The starting design is a 75-residue minibinder with two helices, modelled against a DUF4351 domain-containing protein.

Target sequence: MTHLSFFRSPIANEIRDEGRQEGRQEGRASAKAEDVLKVLDARGITLTDAHRQHLTTCQDLDLLDTWFDRSLVATTAQEIFAGETEA

Starting binder: SSEHFTPRQRRRLRRLLREYDAAEESNERVAERAEAAGGMSEADKEAIRRAVRRNQREIDRRSEIRFRRIAANPQ

Structure prediction before any mutation:
Amino acid sequence: MTHLSFFRSPIANEIRDEGRQEGRQEGRASAKAEDVLKVLDARGITLTDAHRQHLTTCQDLDLLDTWFDRSLVATTAQEIFAGETEA
Amino acid sequence: SSEHFTPRQRRRLRRLLREYDAAEESNERVAERAEAAGGMSEADKEAIRRAVRRNQREIDRRSEIRFRRIAANPQ
Repeated sequence: MTHLSFFRSPIANEIRDEGRQEGRQEGRASAKAEDVLKVLDARGITLTDAHRQHLTTCQDLDLLDTWFDRSLVATTAQEIFAGETEA
Repeated sequence: SSEHFTPRQRRRLRRLLREYDAAEESNERVAERAEAAGGMSEADKEAIRRAVRRNQREIDRRSEIRFRRIAANPQ
């Protein structure tokens, strides 16, 4: 639980610092989409393949935040993505 | 090990650490938002707690395996 492993070691922190100095915000959309998927999986809400592709390829951070908020209370996938242009 | 990682190992470890940290942060964020959600049932909150704990154990396990593979292969 609190034991130091590689992931909490000084060498890992050095490697983390190297990545920060290279600078980038790649993966913010992927992180938000992953949040939505975790909630849906925990709540047992199934996505169609179309909804899953839409979620995982979206780069609009505000829309992803909206979908996350909806995922906390929606009962169906359609409720989460409602208001989107299908094409 | 007492050796520094090679440049290729460091690149792979950087990617692994980024993925590990992002997954851990996601679990924490999801748990915090579920606890704060006013419209979520207590059953759904408990389901989220269980899923977050399971997900954290899984990322710990998979990440340790990947680390050992990278550390054992200086390529």

Helix 1 supplies most of the interface. Its early turns lie against target F6, F7 and I15, and its far end reaches target D35, K38 and F68. Helix 2 runs back past target R43 and A42 toward target F7. The structures and outcomes here all reflect how a prediction model sees the interface, and none was measured in a lab. Each candidate is built from, and compared with, the best design so far, the incumbent.

## Candidate 1: I48->F/E64->V

On binder helix 2, I48 rests against target V39, while E64 only grazes target F7. This variant is predicted to be a far weaker binder than the incumbent. It has no reliable pose, so contacts cannot tell us which change is responsible.

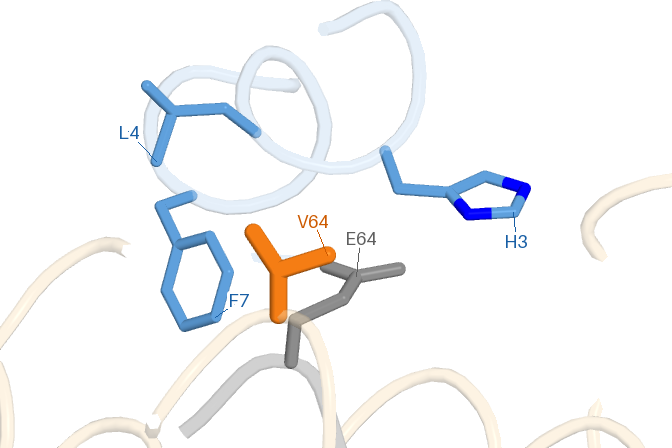
E64->V, with the old side chain in gray, the new one in orange, and target H3, L4 and F7 in blue. Dashes in these pictures mark polar contacts in a single prediction; only those that persist from model to model count as bonds in the text.

## Candidate 2: D60->E

Binder D60, on helix 2, makes no consistent contact with the target. No effect on affinity is expected from this change. The longer glutamate finds no partner either, and the starting design stays.

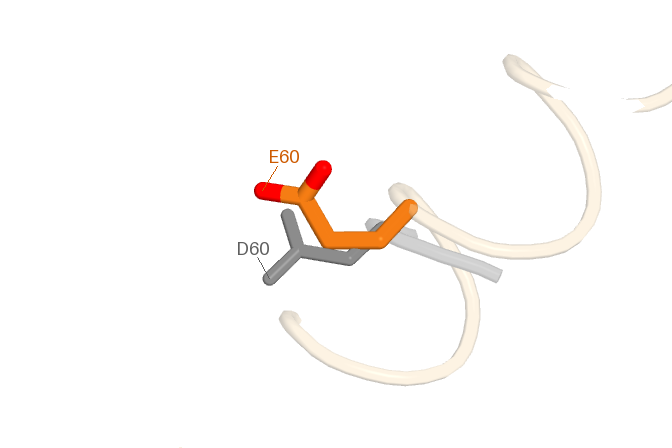
D60->E, with no target residue near enough to be drawn.

## Candidate 3: S26->W

Binder S26, on helix 1, hydrogen-bonds to target D35 and K38. The calculations indicate that tryptophan disfavors complex formation. The variant cannot be placed with confidence, but a bulky indole is plausibly a poor substitute for a small hydroxyl between charged side chains.

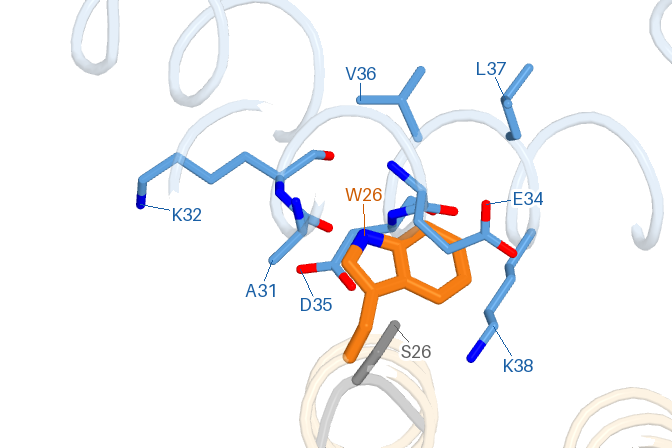
S26->W laid onto the earlier design's pose, near target A31, K32, D35 and K38.

## Candidate 4: R33->V/F67->L

Binder R33, on helix 1, lies against target F68 and forms a salt bridge with target D69. Binder F67, on helix 2, meets target F6 and F7. The variant is a weaker binder than the incumbent in the prediction, and its pose is uncertain. Either shorter side chain might fail to reach its partners.

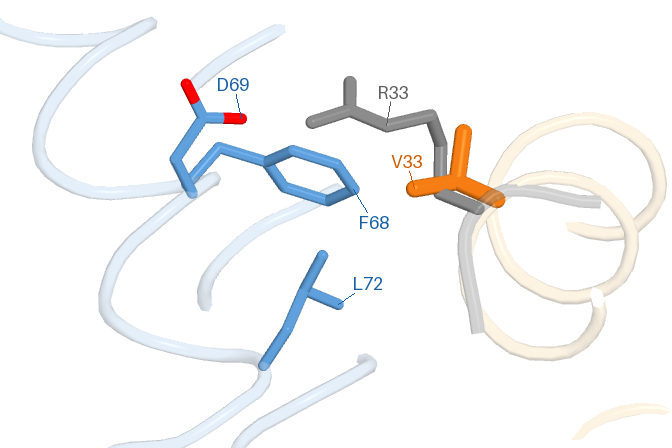
R33->V beside target F68, D69 and L72.

## Candidate 5: Y20->F/I48->V/N55->S/D60->E

Binder Y20, on helix 1, contacts target F7. On helix 2, I48 meets target V39, N55 brushes target K38, and D60 has no regular partner. The predicted effect on affinity is beneficial, and this becomes the incumbent.

F20 now nestles against target L4, F7 and R8, and E60 also reaches target L4. V48 and S55 only skim target A42 and K38, respectively. Losing the tyrosine hydroxyl may let the ring settle into a largely nonpolar patch, but no single change can take the credit, and D60->E alone is neutral.

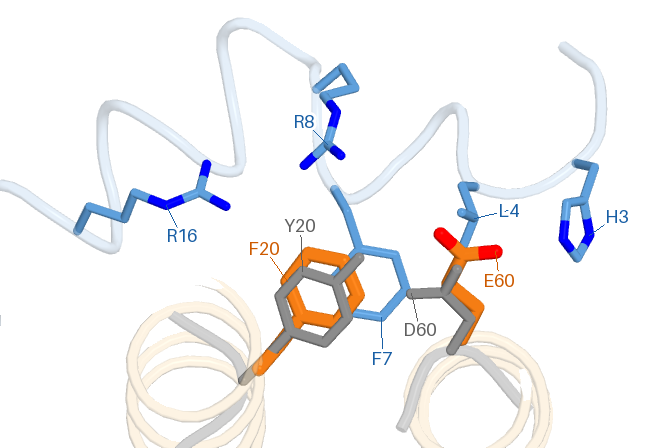
Y20->F and D60->E among target H3, L4, F7, R8 and R16.

## Candidate 6: S26->Y

Binder S26 still hydrogen-bonds to target D35 and K38. Tyrosine here is calculated to disfavor the complex. Y26 holds no lasting contact, and binder N27, R29 and F20 lose their links to target K38, D35 and R8, respectively. Together with the tryptophan result, this suggests that a large ring does not fit this polar network, even when it carries a hydroxyl.

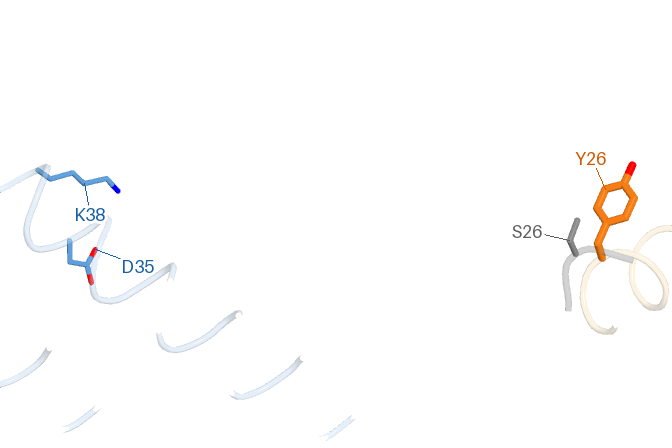
S26->Y beside target D35 and K38.

## Candidate 7: E24->S

Binder E24, on helix 1, forms a salt bridge with target R8. The serine variant is predicted to bind about as well as the incumbent, which stays. The bridge disappears, as does binder F20's contact with target R8. The ion pair probably adds little, as is common when water competes for the charges.

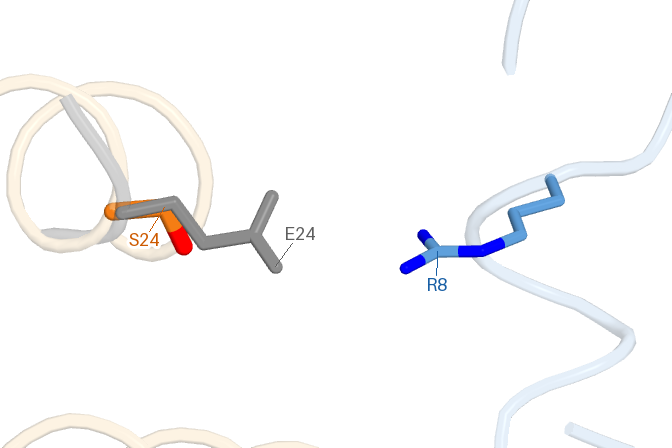
E24->S beside target R8.

## Candidate 8: F5->W/R10->K/L13->I/D44->Q

F5, in the binder's opening loop, covers target F6 and I11. On helix 1, R10 pairs with target E14 and E18, and L13 sits against target F6 and I15. On helix 2, D44 forms a salt bridge with target R43. The expected effect on affinity is strongly detrimental. With no trustworthy pose, the damage cannot be divided between altered nonpolar shapes and altered charge pairs.

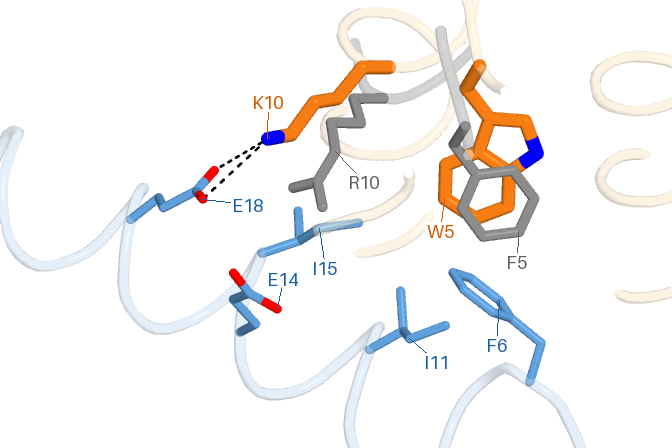
F5->W and R10->K with target F6, I11, E14, I15 and E18.

## Candidate 9: R14->H

Binder R14, on helix 1, lies across target I15 and G19 and bridges to target E18 and E22. The calculations indicate that histidine is roughly neutral toward complex formation, and it is not kept. H14 preserves the packing without the salt bridges, so those look dispensable. Binder F20 and V30 also lose touch with target R8 and K38, respectively.

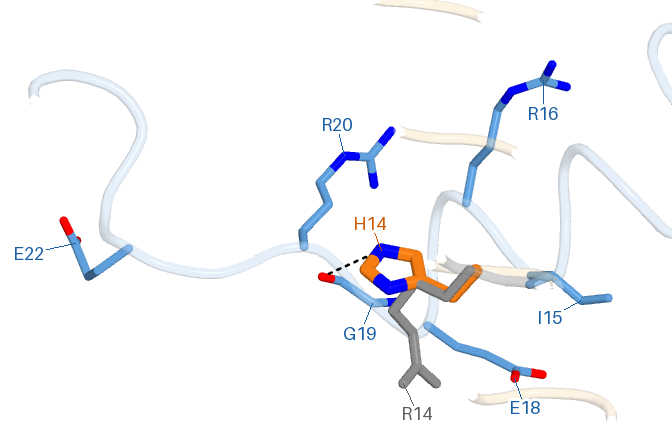
R14->H near target I15, E18, G19 and E22.

## Candidate 10: D44->L

Binder D44 leans on target R43 and pairs with its charge. The leucine variant is modelled as a far weaker binder than the incumbent. No dependable pose emerges, but this lone change shows that the position matters, most likely because leucine cannot offer arginine a counter-charge or a hydrogen bond.

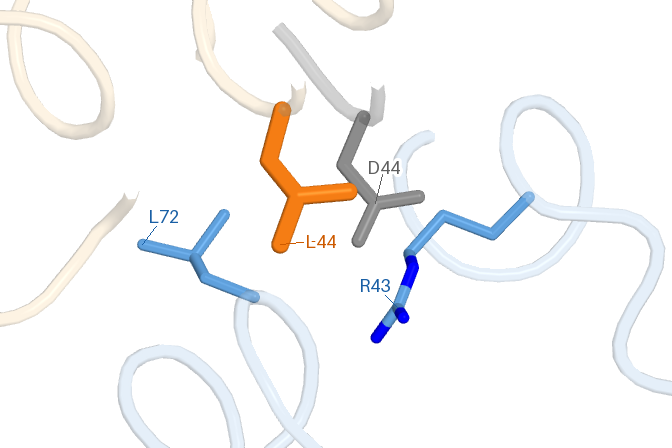
D44->L beside target R43 and L72.

## Candidate 11: D21->T/D44->T

Binder D21, on helix 1, and D44 form salt bridges with target R16 and R43, respectively. The computed effect on affinity is detrimental. T21 manages a hydrogen bond to target R16 and T44 still touches target R43, but the ion pairs are gone. Binder R33 gains a bridge to target D65 while nearing the like charge of target K32, and binder F20 leaves target R8. Losing the charge at 44 would fit the leucine and glutamine results, though D21->T may contribute.

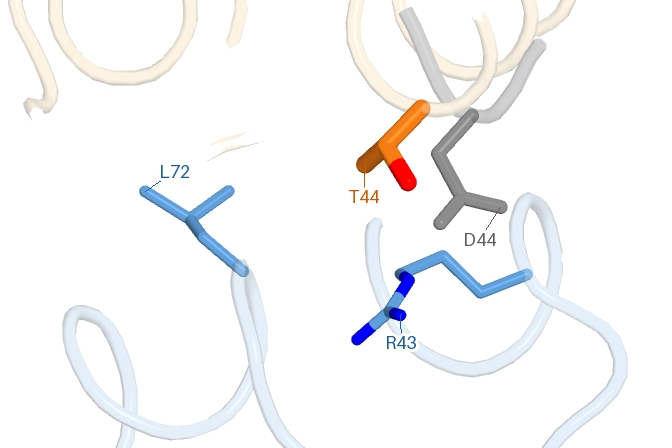
D44->T beside target R43 and L72.

## Candidate 12: R10->G

Binder R10 forms salt bridges with target E14 and E18. The calculations indicate that glycine favors complex formation, making this the incumbent. G10 only brushes target I15, while binder H4 now settles against target I11. Removing the long side chain may give the opening loop room to approach. That is tentative, since lost salt bridges and a glycine in a helix would usually be costs.

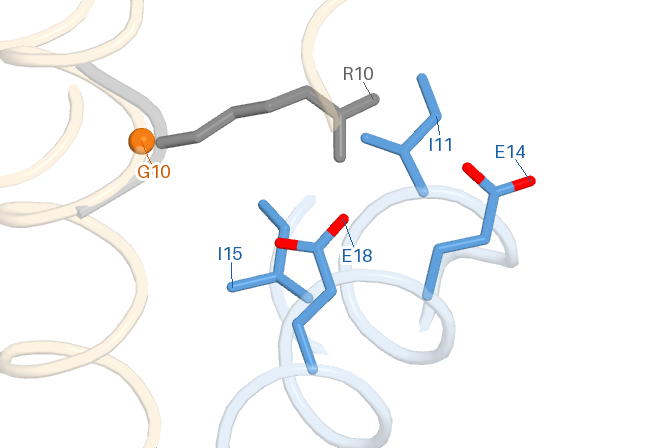
R10->G with target I11, E14, I15 and E18.

## Candidate 13: A37->S/E42->P

A37, in the loop between the binder's helices, contacts target L72. E42, early in helix 2, has no stable target partner. The predicted effect on affinity is beneficial, and both changes carry forward. S37 just grazes target L72 and V73, and P42 remains unengaged, so contacts do not explain the gain. Proline often suits a helix's first turn, but neither change is tested alone.

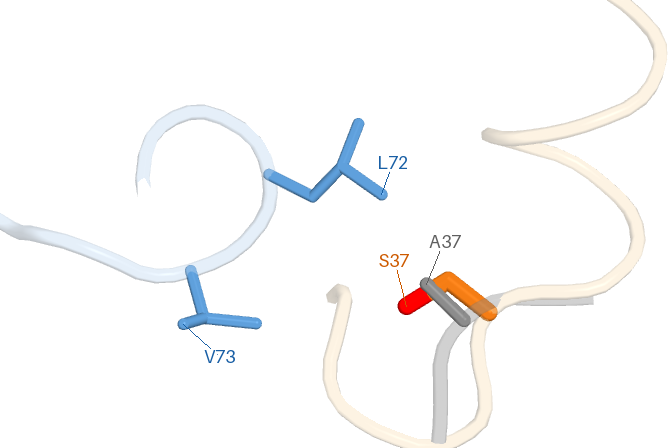
A37->S beside target L72 and V73.

## Candidate 14: S2->W/F20->Y/S26->E/R33->Y

In the binder, loop residue S2 skims target I11, and F20 contacts target L4, F7 and R8. S26 bonds to target D35 and K38, and R33 engages target F68 and D69. This variant is predicted to bind far more weakly than the incumbent and has no credible pose. Glutamate might repel target D35, although any of the changes could contribute.

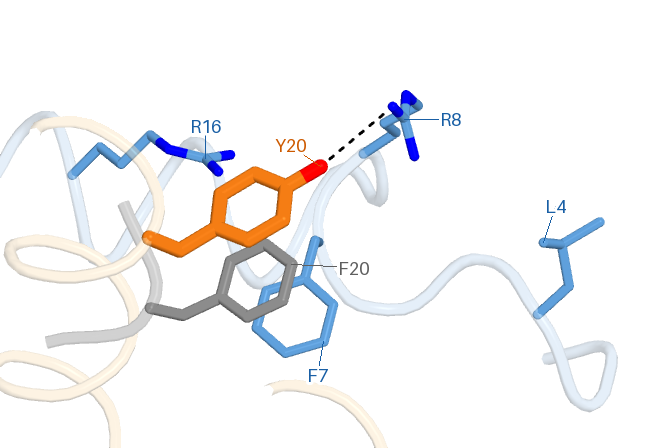
F20->Y with target L4, F7, R8 and R16.

## Candidate 15: R29->K

Binder R29, on helix 1, forms a salt bridge with target D35. Lysine is calculated to strongly disfavor the complex. K29 keeps the positive charge yet hardly reaches target D35. The site probably depends on arginine's length and its flat guanidinium group, which matches a carboxylate well.

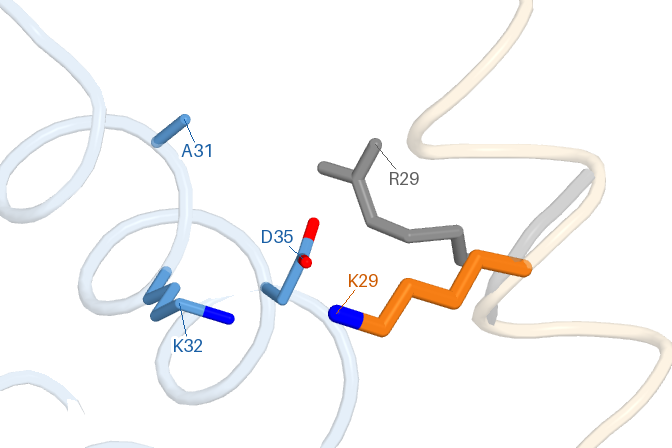
R29->K near target A31, K32 and D35.

## Candidate 16: S1->Q/F67->Y

Binder S1 makes a backbone hydrogen bond to target E18, and F67 rests on target F6 and F7. No real effect on affinity is expected, so the incumbent stays. Q1 is only in glancing contact with target E18, while Y67 keeps the aromatic packing, suggesting there is room for its hydroxyl.

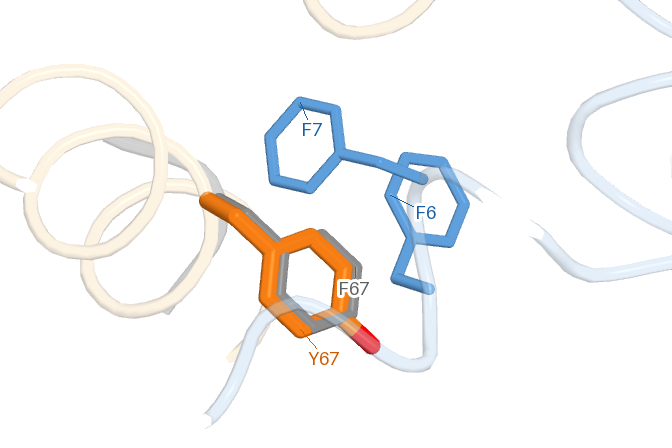
F67->Y beside target F6 and F7.

## Candidate 17: S1->Y/M40->L

Binder S1 has its backbone bond to target E18, and M40, in the connecting loop, touches target L72. The variant is a weaker predicted binder than the incumbent. Yet Y1 lies along target E14, I15 and E18, hydrogen-bonding to those glutamates, L40 meets target R43 and L72, and binder R33 picks up target L72. The contacts do not explain the loss, so be wary of judging a design by how much it touches.

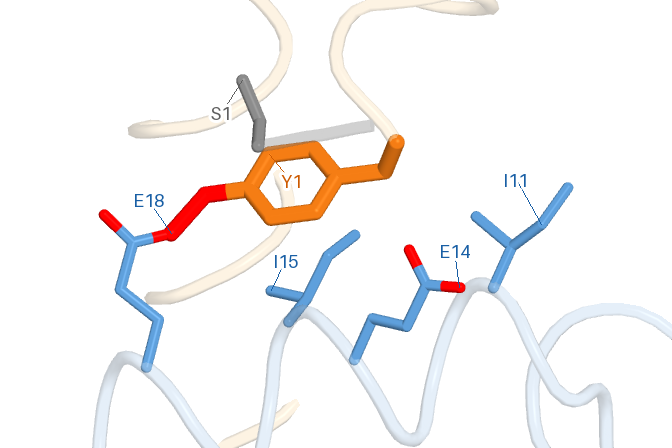
S1->Y near target I11, E14, I15 and E18, with the old binder laid onto the new pose.

## Candidate 18: S2->P

Binder S2 makes only light contact with target I11. The calculations indicate that proline is about neutral toward complex formation, and it is not kept. P2 is just as peripheral, which probably explains the tolerance.

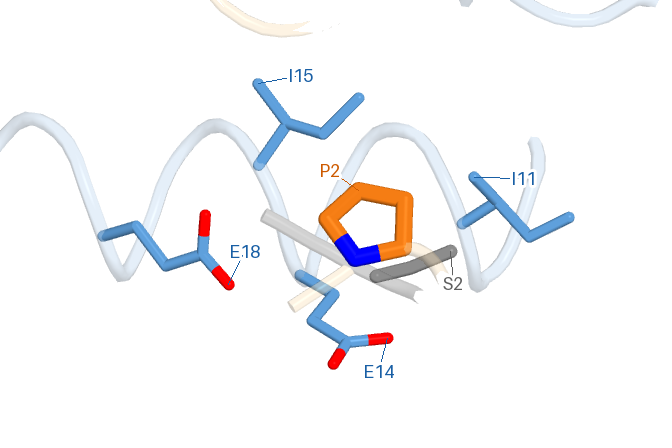
S2->P near target I11, E14, I15 and E18.

## What this target wants

The best design is candidate 13, predicted to bind far better than the start and with a confidently modelled interface. It carries R10->G/Y20->F/A37->S/E42->P/I48->V/N55->S/D60->E.

Final binder: SSEHFTPRQGRRLRRLLREFDAAEESNERVAERAEASGGMSPADKEAVRRAVRRSQREIERRSEIRFRRIAANPQ

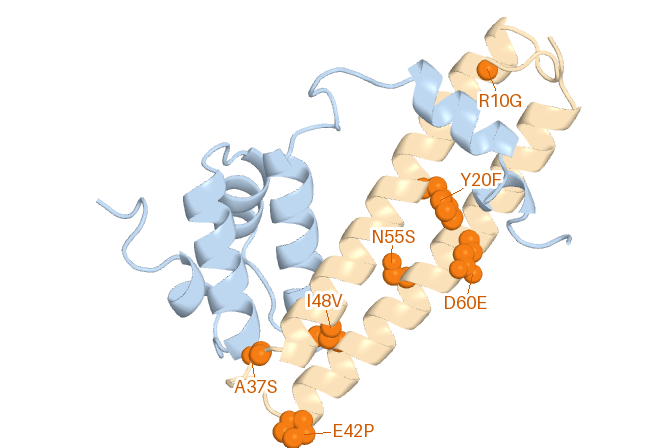
The final complex, with the target in pale blue, the binder in pale orange, and side chains that differ from the start as orange spheres.

The predictions favor a nonpolar binder face, made of F5, L13, L16, L17, F20 and F67, over target L4, F6, F7, I11 and I15. Binder V30, R33 and M40 cover a second patch around target V39, F68 and L72. Much of this rests on modelled contacts, since none of these positions is changed alone.

The clearest preferences are polar: a small serine at binder 26 for target D35 and K38, arginine at 29 for target D35, and aspartate at 44 for target R43. The salt bridges from binder D21 and R33 may also help, though the evidence comes from combined changes. Those from binder 14 and 24 look optional, and at 10 glycine is favored over arginine. On the binder, the predictions argue against bulky rings at 26, removing the charge at 44, and treating lysine as a stand-in for arginine at 29.